# Side-chain substitutions in a minibinder against acyl-homoserine-lactone synthase

Target, acyl-homoserine-lactone synthase: MELHTFTFIEQSFHGDCFPGYLRLRKRHFVDQLGWELSHDGCHEMDQYDHPLSIYSIVMEEGRVVGGARALPCNADWCGWSYMLGDAARGKIDAIPPDLMSNYPTSGRTWECTRLVLDDTRLNADERQTALKLVVHGLCRVARASGCEEMLSLSPTVFGRLLKRFGYDCQAYGRRYVGVEDGRLYGPFRMTCDPSVNLGLVERSNGDEVSSRRLLTRLVGQAA

Starting minibinder: MLKDYERLFDKLAKKFGNKKGYKKIKKLIRKMDEVGPDDEEAIEKIIEEFEEIIKEMKEEKKK

Structure prediction before any mutation:
């Protein structure tokens, strides 16, 4: 497995990683889960795919087998910040605006979204390895930019899974039933710690490819 | 490559109402697609253009 980490504008140096990730997102979130998202029949993309976002994507034999997106909670691109925060401002109908008592507004917290793994190419052990690589890539990039904590809105069963895998993942705020798929969702927080599962990550990652020039110049200090 | 999803990118630009910013970013992605990963001077110039766009959009928002 080969881990790629890059910003939106630097996707050009990572071959098919970004388009392949958009195709995997379309298959998973649109075709399998039935979410009503923007797509072109092959690729799923939204307003949080913009220059202040970073990507952690795993390649296997020239194909994307997993990935996720993250951005700092102080991001602002064309009026869009981060998904949970924008929901609190009433900008996202599908997400309740009152899930947390405190919505982060600094780069010390980053939001992780669109986590997806390829269940057609990877067995269960390989999916666990790919997940740990993806999370490591997000944490490594975010930590280098001053991130202390990762935030996500996830199915509650996924939060328990991350805890079993050694992540300090804690439920935060209230839960709700998703209108599009009927699953139980809630906010989760965990420490941004690239040392978790590092032994497995180092044994499993053939070559790491990282492009972070723009991130270090745009995403600054905690405000 | 941008050409793989360009039509979707243009659709999103219309939907979210800031066509000027998205048009400028699309141009920068094209430039980056044409530059080799070893051409550090060209890459640095593209990054500087992006920083200028961010600054312009912040100033435009204050008007």
């Amino acid at each position: 497995m080969e881990l790629h980490t890059f910003t939106f504008i630097e996707q050009s140096f990572h071959g098919d990683c970004f388009p392949g990730y958009l195709r995997l997102r379309k298959r998973h979130f649109v075709d399998q889960l039935g979410w009503e998202l923007s797509h072109d029949g092959c690729h799923e993309m939204d307003q949080y795919d913009h220059p202040l976002s970073i990507y952690s994507i795993v390649m296997e034999e020239g194909r994307v087998v997993g990935g996720a997106r993250a951005l700092p909670c102080n991001a602002d691109w064309c009026g869009w910040s981060y998904m949970l925060g924008d929901a609190a401002r009433g900008k996202i109908d599908a997400i309740p605006p009152d899930l947390m008592s405190n919505y982060p507004t600094s780069g010390r917290t980053w939001e992780c979204t669109r986590l997806v793994l390829d269940d057609t190419r990877l067995n269960a052990d390989e999916r666990q390895t790919a997940l740990k690589l993806v999370v490591h890539g997000l944490c490594r990039v975010a930590r280098a930019s001053g991130c202390e904590e990762m935030l996500s809105l996830s199915p509650t069963v996924f939060g328990r899974l991350l805890k079993r895998f050694g992540y300090d993942c804690q439920a935060y705020g209230r839960r709700y039933v998703g209108v599009e798929d009927g699953r139980l969702y809630g906010p989760f927080r965990m420490t941004c710690d690239p040392s978790v599962n590092l032994g497995l990550v180092e044994r499993s990652n053939g070559d790491e490819v990282s492009s972070r020039r723009l991130l270090t110049r745009l995403v600054g200090q905690a405000a | 490559m941008l050409k793989d999803y360009e039509r979707l990118f243009d659709k999103l630009a219309k939907k979210f109402g800031n066509k000027k910013g998205y048009k400028k970013i699309k141009k920068l992605i094209r430039k980056m697609d044409e530059v080799g990963p070893d051409d550090e001077e060209a890459i640095e110039k593209i990054i500087e253009e992006f920083e200028e766009i961010i600054k312009e959009m912040k100033e435009e928002k204050k008007k």

All structures and binding outcomes described here were predicted by computation, and none was measured.

## 1. Val35Met, Glu44Ser and Ile54Val

In the starting binder, loop residue Val35 grazed target Phe13. On helix 3, Glu44 formed a salt bridge with target Arg217, and Ile54 rested against target Trp77.

The substitutions were predicted to be neutral with respect to affinity, so the starting design remained the current lead. Met35 and Ser44 made no lasting contact, and Val54 only brushed Trp77. New packing against target Ile9 may have offset these losses.

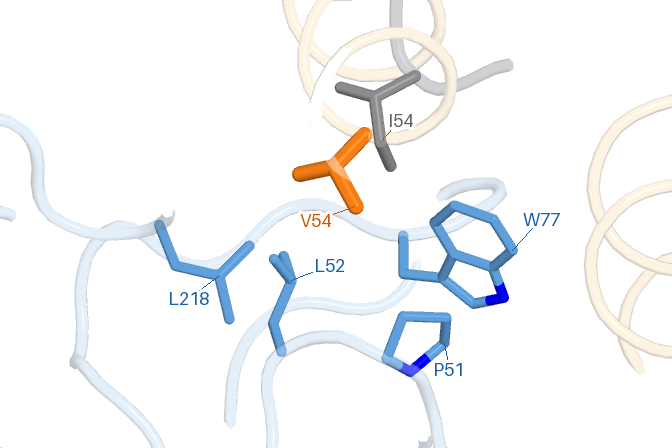
Ile54Val, with the old side chain in gray, the new one in orange, and target Pro51, Leu52, Trp77 and Leu218 in blue. Here and below, any dashes link polar atoms that lie close in one sampled model; the text counts only contacts that most of the models share.

## 2. Gly21Ala and Ile47Asn

Binder Gly21, in helix 2, scarcely reached target Trp77, while Ile47, in helix 3, lay against target Arg217.

Bearing both substitutions, the binder was predicted to bind more strongly and became the current lead. Ala21 packed against Trp77, and Asn47 touched target Leu214 as well as Arg217. Alanine offers a methyl group to the indole ring and favors a helix more than glycine does, although either substitution could have supplied the gain.

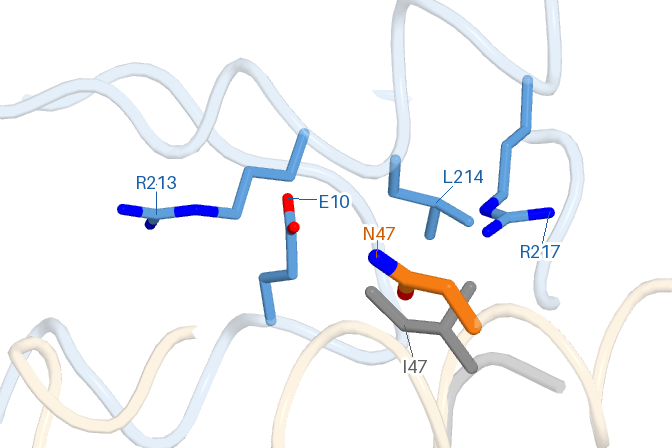
Ile47Asn beside target Glu10, Arg213, Leu214 and Arg217.

## 3. Asp33Tyr, Glu44Gln and Met57Asp

On binder helix 2, Asp33 hydrogen-bonded to target Ser12. On helix 3, Glu44 paired with target Arg217, and Met57 contacted target Trp77 and Cys78.

Predicted affinity went up, and all three substitutions were carried forward. Tyr33 leaned on Ser12, while Gln44 gave up the salt bridge. Asp57 kept methionine's contacts and added a hydrogen bond to the Cys78 backbone. That bond, with others gained elsewhere, may have outweighed the repulsion expected from nearby target Asp76.

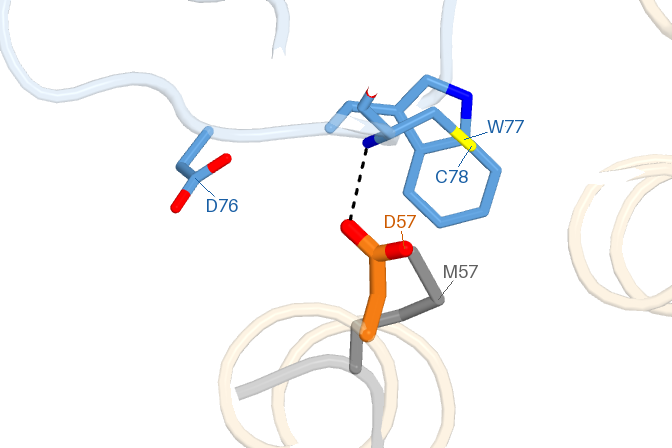
Met57Asp beside target Asp76, Trp77 and Cys78.

## 4. Leu12Val and Lys61Arg

Binder Leu12, in helix 1, touched target Met45 and Asp46. Lys61, in helix 3, formed a salt bridge with target Asp76 and lay along Cys78 and Gly79 of the same loop.

With these substitutions, the modelled interaction was reinforced, and the mutant became the current lead. Both new residues kept the old partners, so their contacts did not explain the gain. Hydrogen bonds appearing elsewhere, from binder Lys11 to the target His39 backbone and from binder Tyr22 to target Trp77, may have contributed.

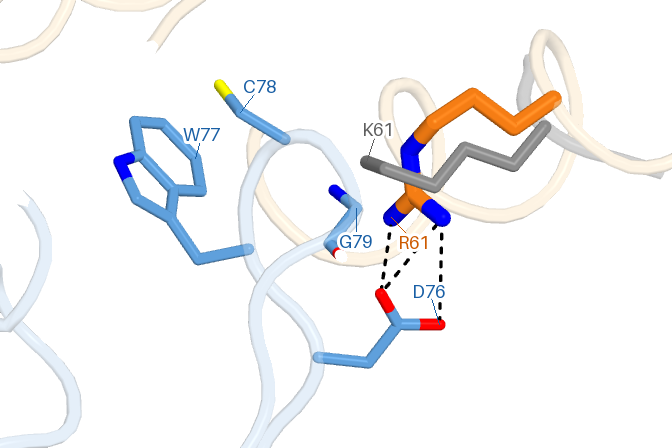
Lys61Arg with target Asp76, Trp77, Cys78 and Gly79.

## 5. Phe9Leu and Met32Phe

Phe9, in binder helix 1, sat against target Phe8 and Met45. Met32, in helix 2, touched target Ile9, Glu10 and Phe13 and made a backbone hydrogen bond with target Ser12.

This mutant looked like a step backward in the predictions and was dropped. Leu9 no longer reached Phe8, and Phe32 kept its packing but lost the hydrogen bond. The cause could have been the missing aromatic contact at position 9, or a rigid ring shifting the backbone at position 32.

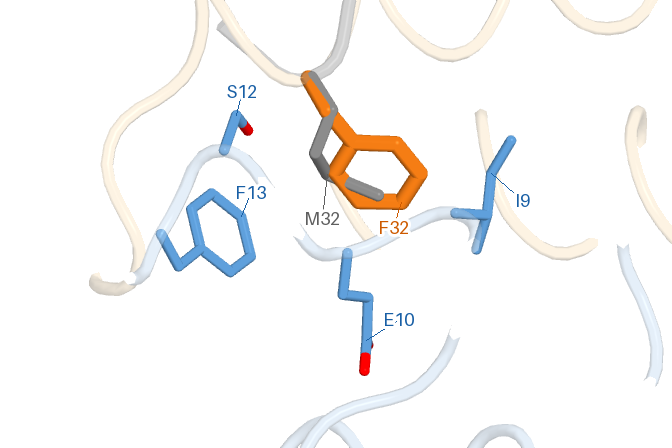
Met32Phe among target Ile9, Glu10, Ser12 and Phe13.

## 6. Asp4Phe, Glu48Gln and Arg61Lys

Binder Asp4, in helix 1, sat near the like charge of target Asp16. In helix 3, Glu48 had no stable partner, and Arg61 paired with target Asp76.

Introduced together, the substitutions were a setback for predicted binding and were not kept. Phe4 touched target Pro19 and His43, but binder Tyr5 lost its packing with target Leu22, His43 and Met45, perhaps displaced by the new ring. Gln48 still had no partner. Lys61 lacked the salt bridge, although lysine had formed it in earlier designs.

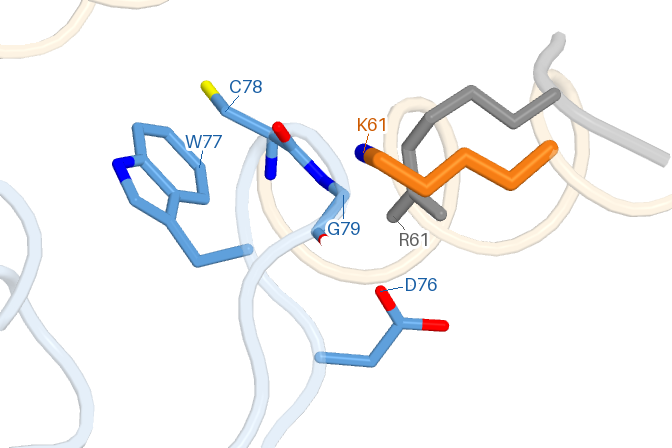
Arg61Lys beside target Asp76, Trp77, Cys78 and Gly79.

## 7. Leu8Met and Phe50Met

Binder Leu8, in helix 1, nestled against the target loop from Ser38 to Met45. Phe50, in helix 3, contacted target Pro51 and Leu52.

The pair enhanced computed affinity and entered the current lead. Met8 kept the loop contacts except target Glu44. Met50 retained Pro51, left Leu52 and reached target Ile9 and Leu214. A flexible nonpolar chain may have fitted this hydrophobic patch better than a ring, though neither substitution was tested alone.

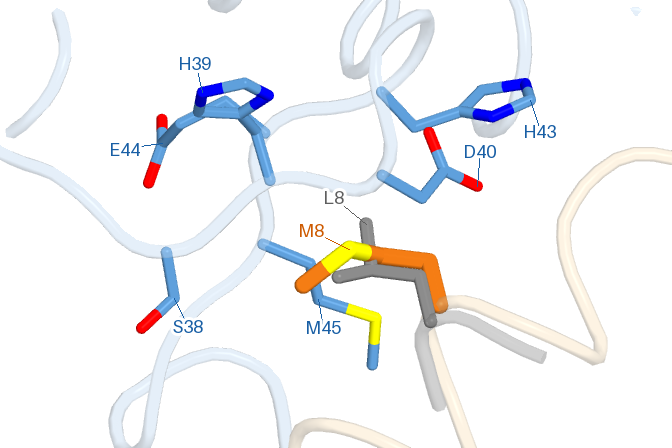
Leu8Met against target Ser38, His39, Asp40, His43, Glu44 and Met45.

## 8. Phe9Lys and Arg61Ala

Binder Phe9 lay against target Phe8 and Met45, while Arg61 engaged target Asp76, Cys78 and Gly79.

Bearing these substitutions, the binder was predicted to bind far less strongly, and the current lead stood. Lys9 only skimmed Met45, and Ala61 lost its hold on the target. Placing a charge in a nonpolar patch while removing a salt bridge probably weakened separate parts of the interface at once.

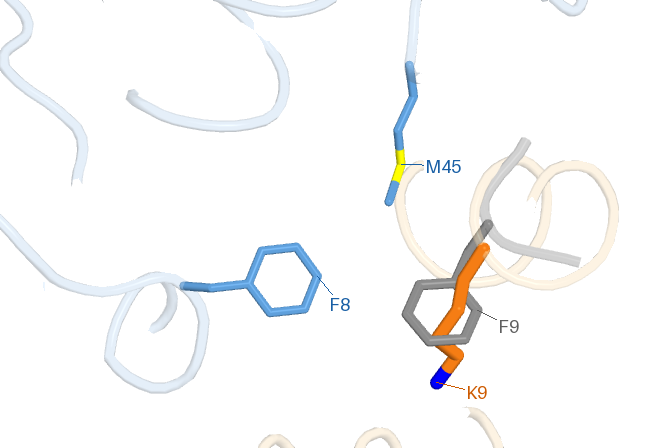
Phe9Lys beside target Phe8 and Met45.

## 9. Lys15Gln and Glu51Arg

Lys15, in binder helix 1, hydrogen-bonded to target Ser38. Glu51, in helix 3, formed a salt bridge with target Arg217 and touched target Leu214 and Leu218.

Predicted affinity stayed about the same, and neither substitution was kept. Gln15 preserved the hydrogen bond, whereas Arg51 made no persistent contact, plausibly because Arg217 repelled it. Salt bridges to this arginine seemed to contribute little, as the first and third mutants had also suggested.

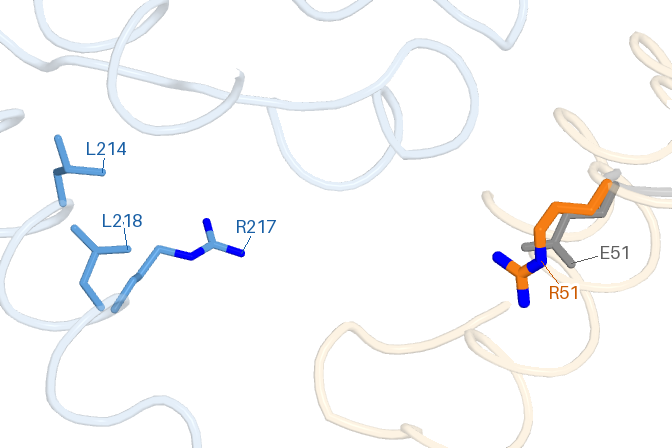
Glu51Arg near target Leu214, Arg217 and Leu218.

## 10. Arg7Asp and Pro37Ala

Binder Arg7, in helix 1, hydrogen-bonded to the backbone of target Asp40, and loop residue Pro37 rested on target Phe13.

The modelled strength of the interaction was essentially undisturbed, so the current lead was retained. Asp7 lost contact, while Ala37 still touched Phe13. The missing hydrogen bond may have been worth little, since water can replace such bonds at a surface.

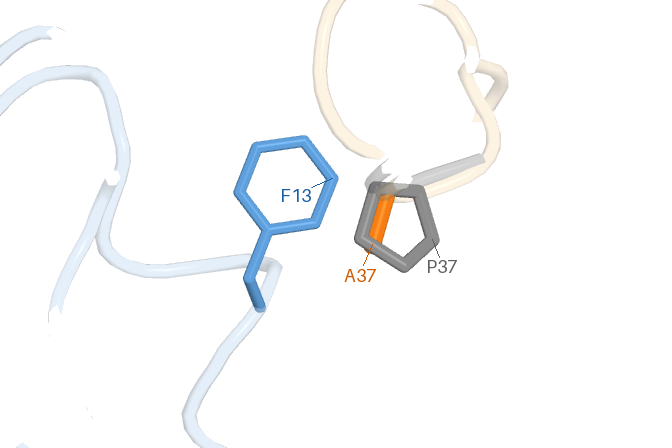
Pro37Ala beside target Phe13.

## 11. Ala21Trp and Pro37Phe

Two small binder residues were enlarged: Ala21, which touched target Trp77, and Pro37, which touched target Phe13.

In the predictions this mutant looked like a wash, and it was set aside. Both rings kept the old partners, with Trp21 adding target Cys78 and Phe37 adding target Ser210. Binder helix 3 meanwhile lost contacts with target Leu214 and Pro51, which may have cancelled any benefit.

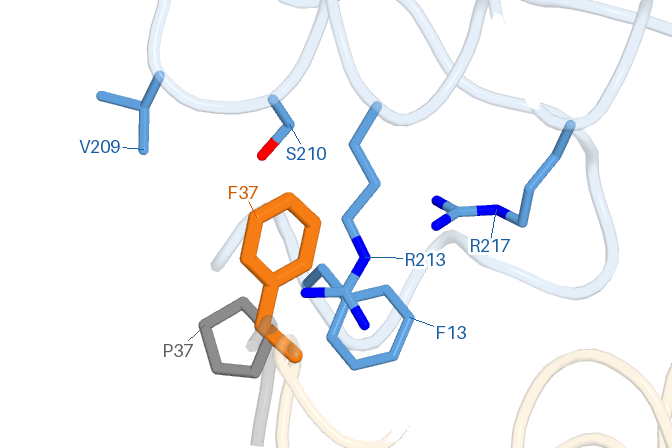
Pro37Phe with target Phe13, Val209, Ser210, Arg213 and Arg217.

## 12. Tyr22Val, Leu28Val and Arg61Leu

On binder helix 2, Tyr22 hydrogen-bonded to target Trp77 and packed against it and Cys78, while Leu28 touched target Ile9. Binder Arg61 paired with target Asp76.

Introduced into the current lead, these substitutions were a setback for computed binding and were discarded. Val28 still reached Ile9, but Val22 lost the tyrosine's contacts. Leu61 lay along target Cys78 and Gly79 without a salt bridge. Aliphatic side chains cannot supply those polar bonds, so a looser grip on this target loop was a likely cause.

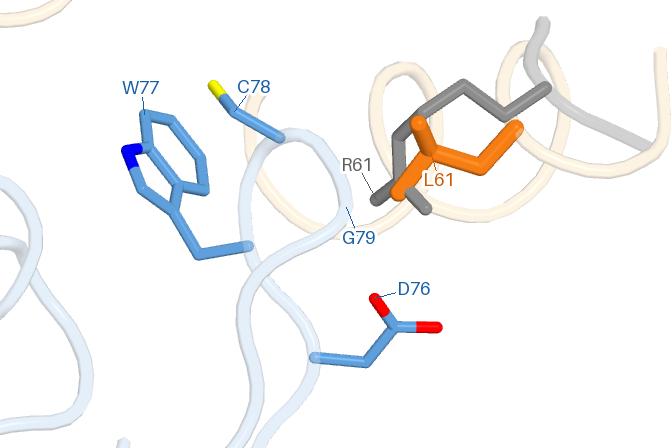
Arg61Leu alongside target Asp76, Trp77, Cys78 and Gly79.

## 13. Ile25Leu and Leu28Ile

In binder helix 2, Ile25 contacted target Phe8, Pro51 and Trp77, and Leu28 contacted target Ile9.

The exchange was about neutral for predicted affinity and was not carried forward. Each isomer kept its predecessor's partners, suggesting that nonpolar bulk mattered more here than the position of the branch.

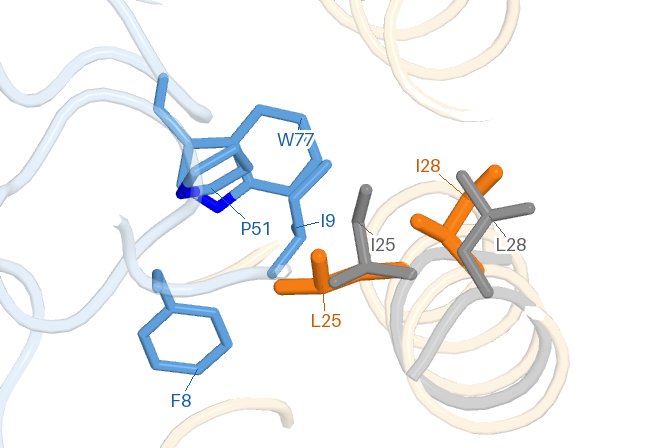
Ile25Leu and Leu28Ile with target Phe8, Ile9, Pro51 and Trp77.

## 14. Phe16Met and Pro37Ala

Phe16, in binder helix 1, touched target Ser38, Asp46, Gln47 and Trp80, with a backbone hydrogen bond to the last. Binder Pro37 lay on target Phe13.

With both substitutions, the binder was expected to bind with much the same strength, and the current lead stayed. Ala37 again kept Phe13. Met16 retained packing with Gln47 and Trp80 and added target Cys78, perhaps compensating for the lost contacts and hydrogen bond.

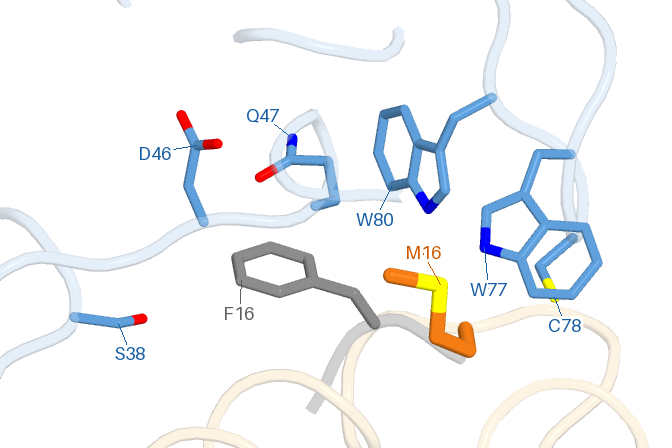
Phe16Met among target Ser38, Asp46, Gln47, Trp77, Cys78 and Trp80.

## 15. Met8Ala, Ile29Leu and Tyr33Asp

Binder Met8 spanned the target loop from Ser38 to Met45. In helix 2, Ile29 touched target Phe8, and Tyr33 touched target Ser12.

Predicted affinity was roughly unchanged, and the substitutions were not adopted. Ala8 retained only target Asp40, and Asp33 hardly reached Ser12, but Leu29 added target Ile9 and Gln11. Either that packing compensated, or the large side chains at positions 8 and 33 mattered less than their contacts implied.

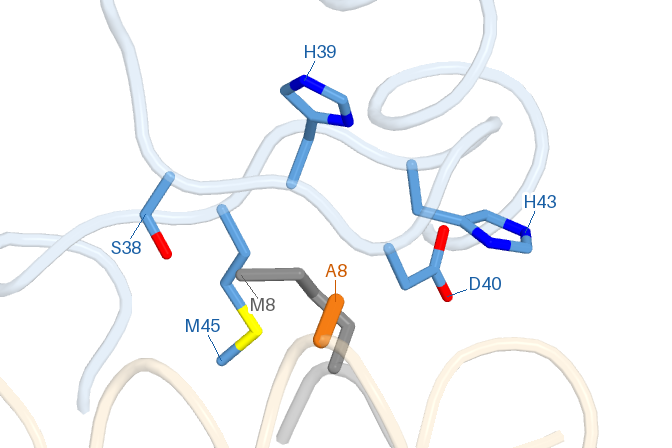
Met8Ala beside target Ser38, His39, Asp40, His43 and Met45.

## What this target wants from a binder

The best design was mutant 7, whose predicted binding was far better than that of the starting design, with a confidently modelled interface. It carried Leu8Met, Leu12Val, Gly21Ala, Asp33Tyr, Glu44Gln, Ile47Asn, Phe50Met, Met57Asp and Lys61Arg.

Final minibinder: MLKDYERMFDKVAKKFGNKKAYKKIKKLIRKMYEVGPDDEEAIQKINEEMEEIIKEDKEERKK

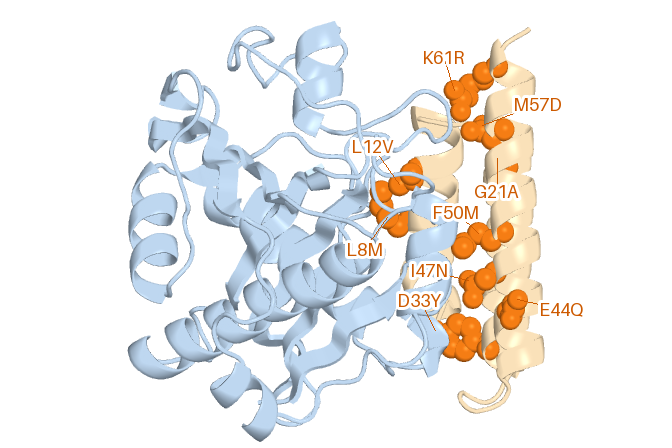
The final complex, with the target in pale blue, the binder in pale orange and side chains that differ from the start as orange spheres.

The predictions favored nonpolar cover for target Phe8, Ile9, Met45 and Pro51. On the binder this meant phenylalanine at position 9, leucine or isoleucine at 25, 28 and 29, and methionine at 32 and 50, with Tyr5 left free to pack. They also favored a close hold on the target loop around Trp77, through binder Ala21, hydrogen bonds from Tyr22 and Asp57, and an Arg61 salt bridge to target Asp76.

The disfavored mutants all replaced binder Phe9 or Arg61, and the largest predicted loss came when a charge at 9 accompanied truncation at 61. Rings at binder positions 4 and 32 and valine at 22 also appeared in disfavored mutants. Positions 7, 8, 15, 16 and 37 tolerated the changes tried, and salt bridges to target Arg217 appeared dispensable. Because every mutant combined substitutions, these preferences for individual positions remained inferences.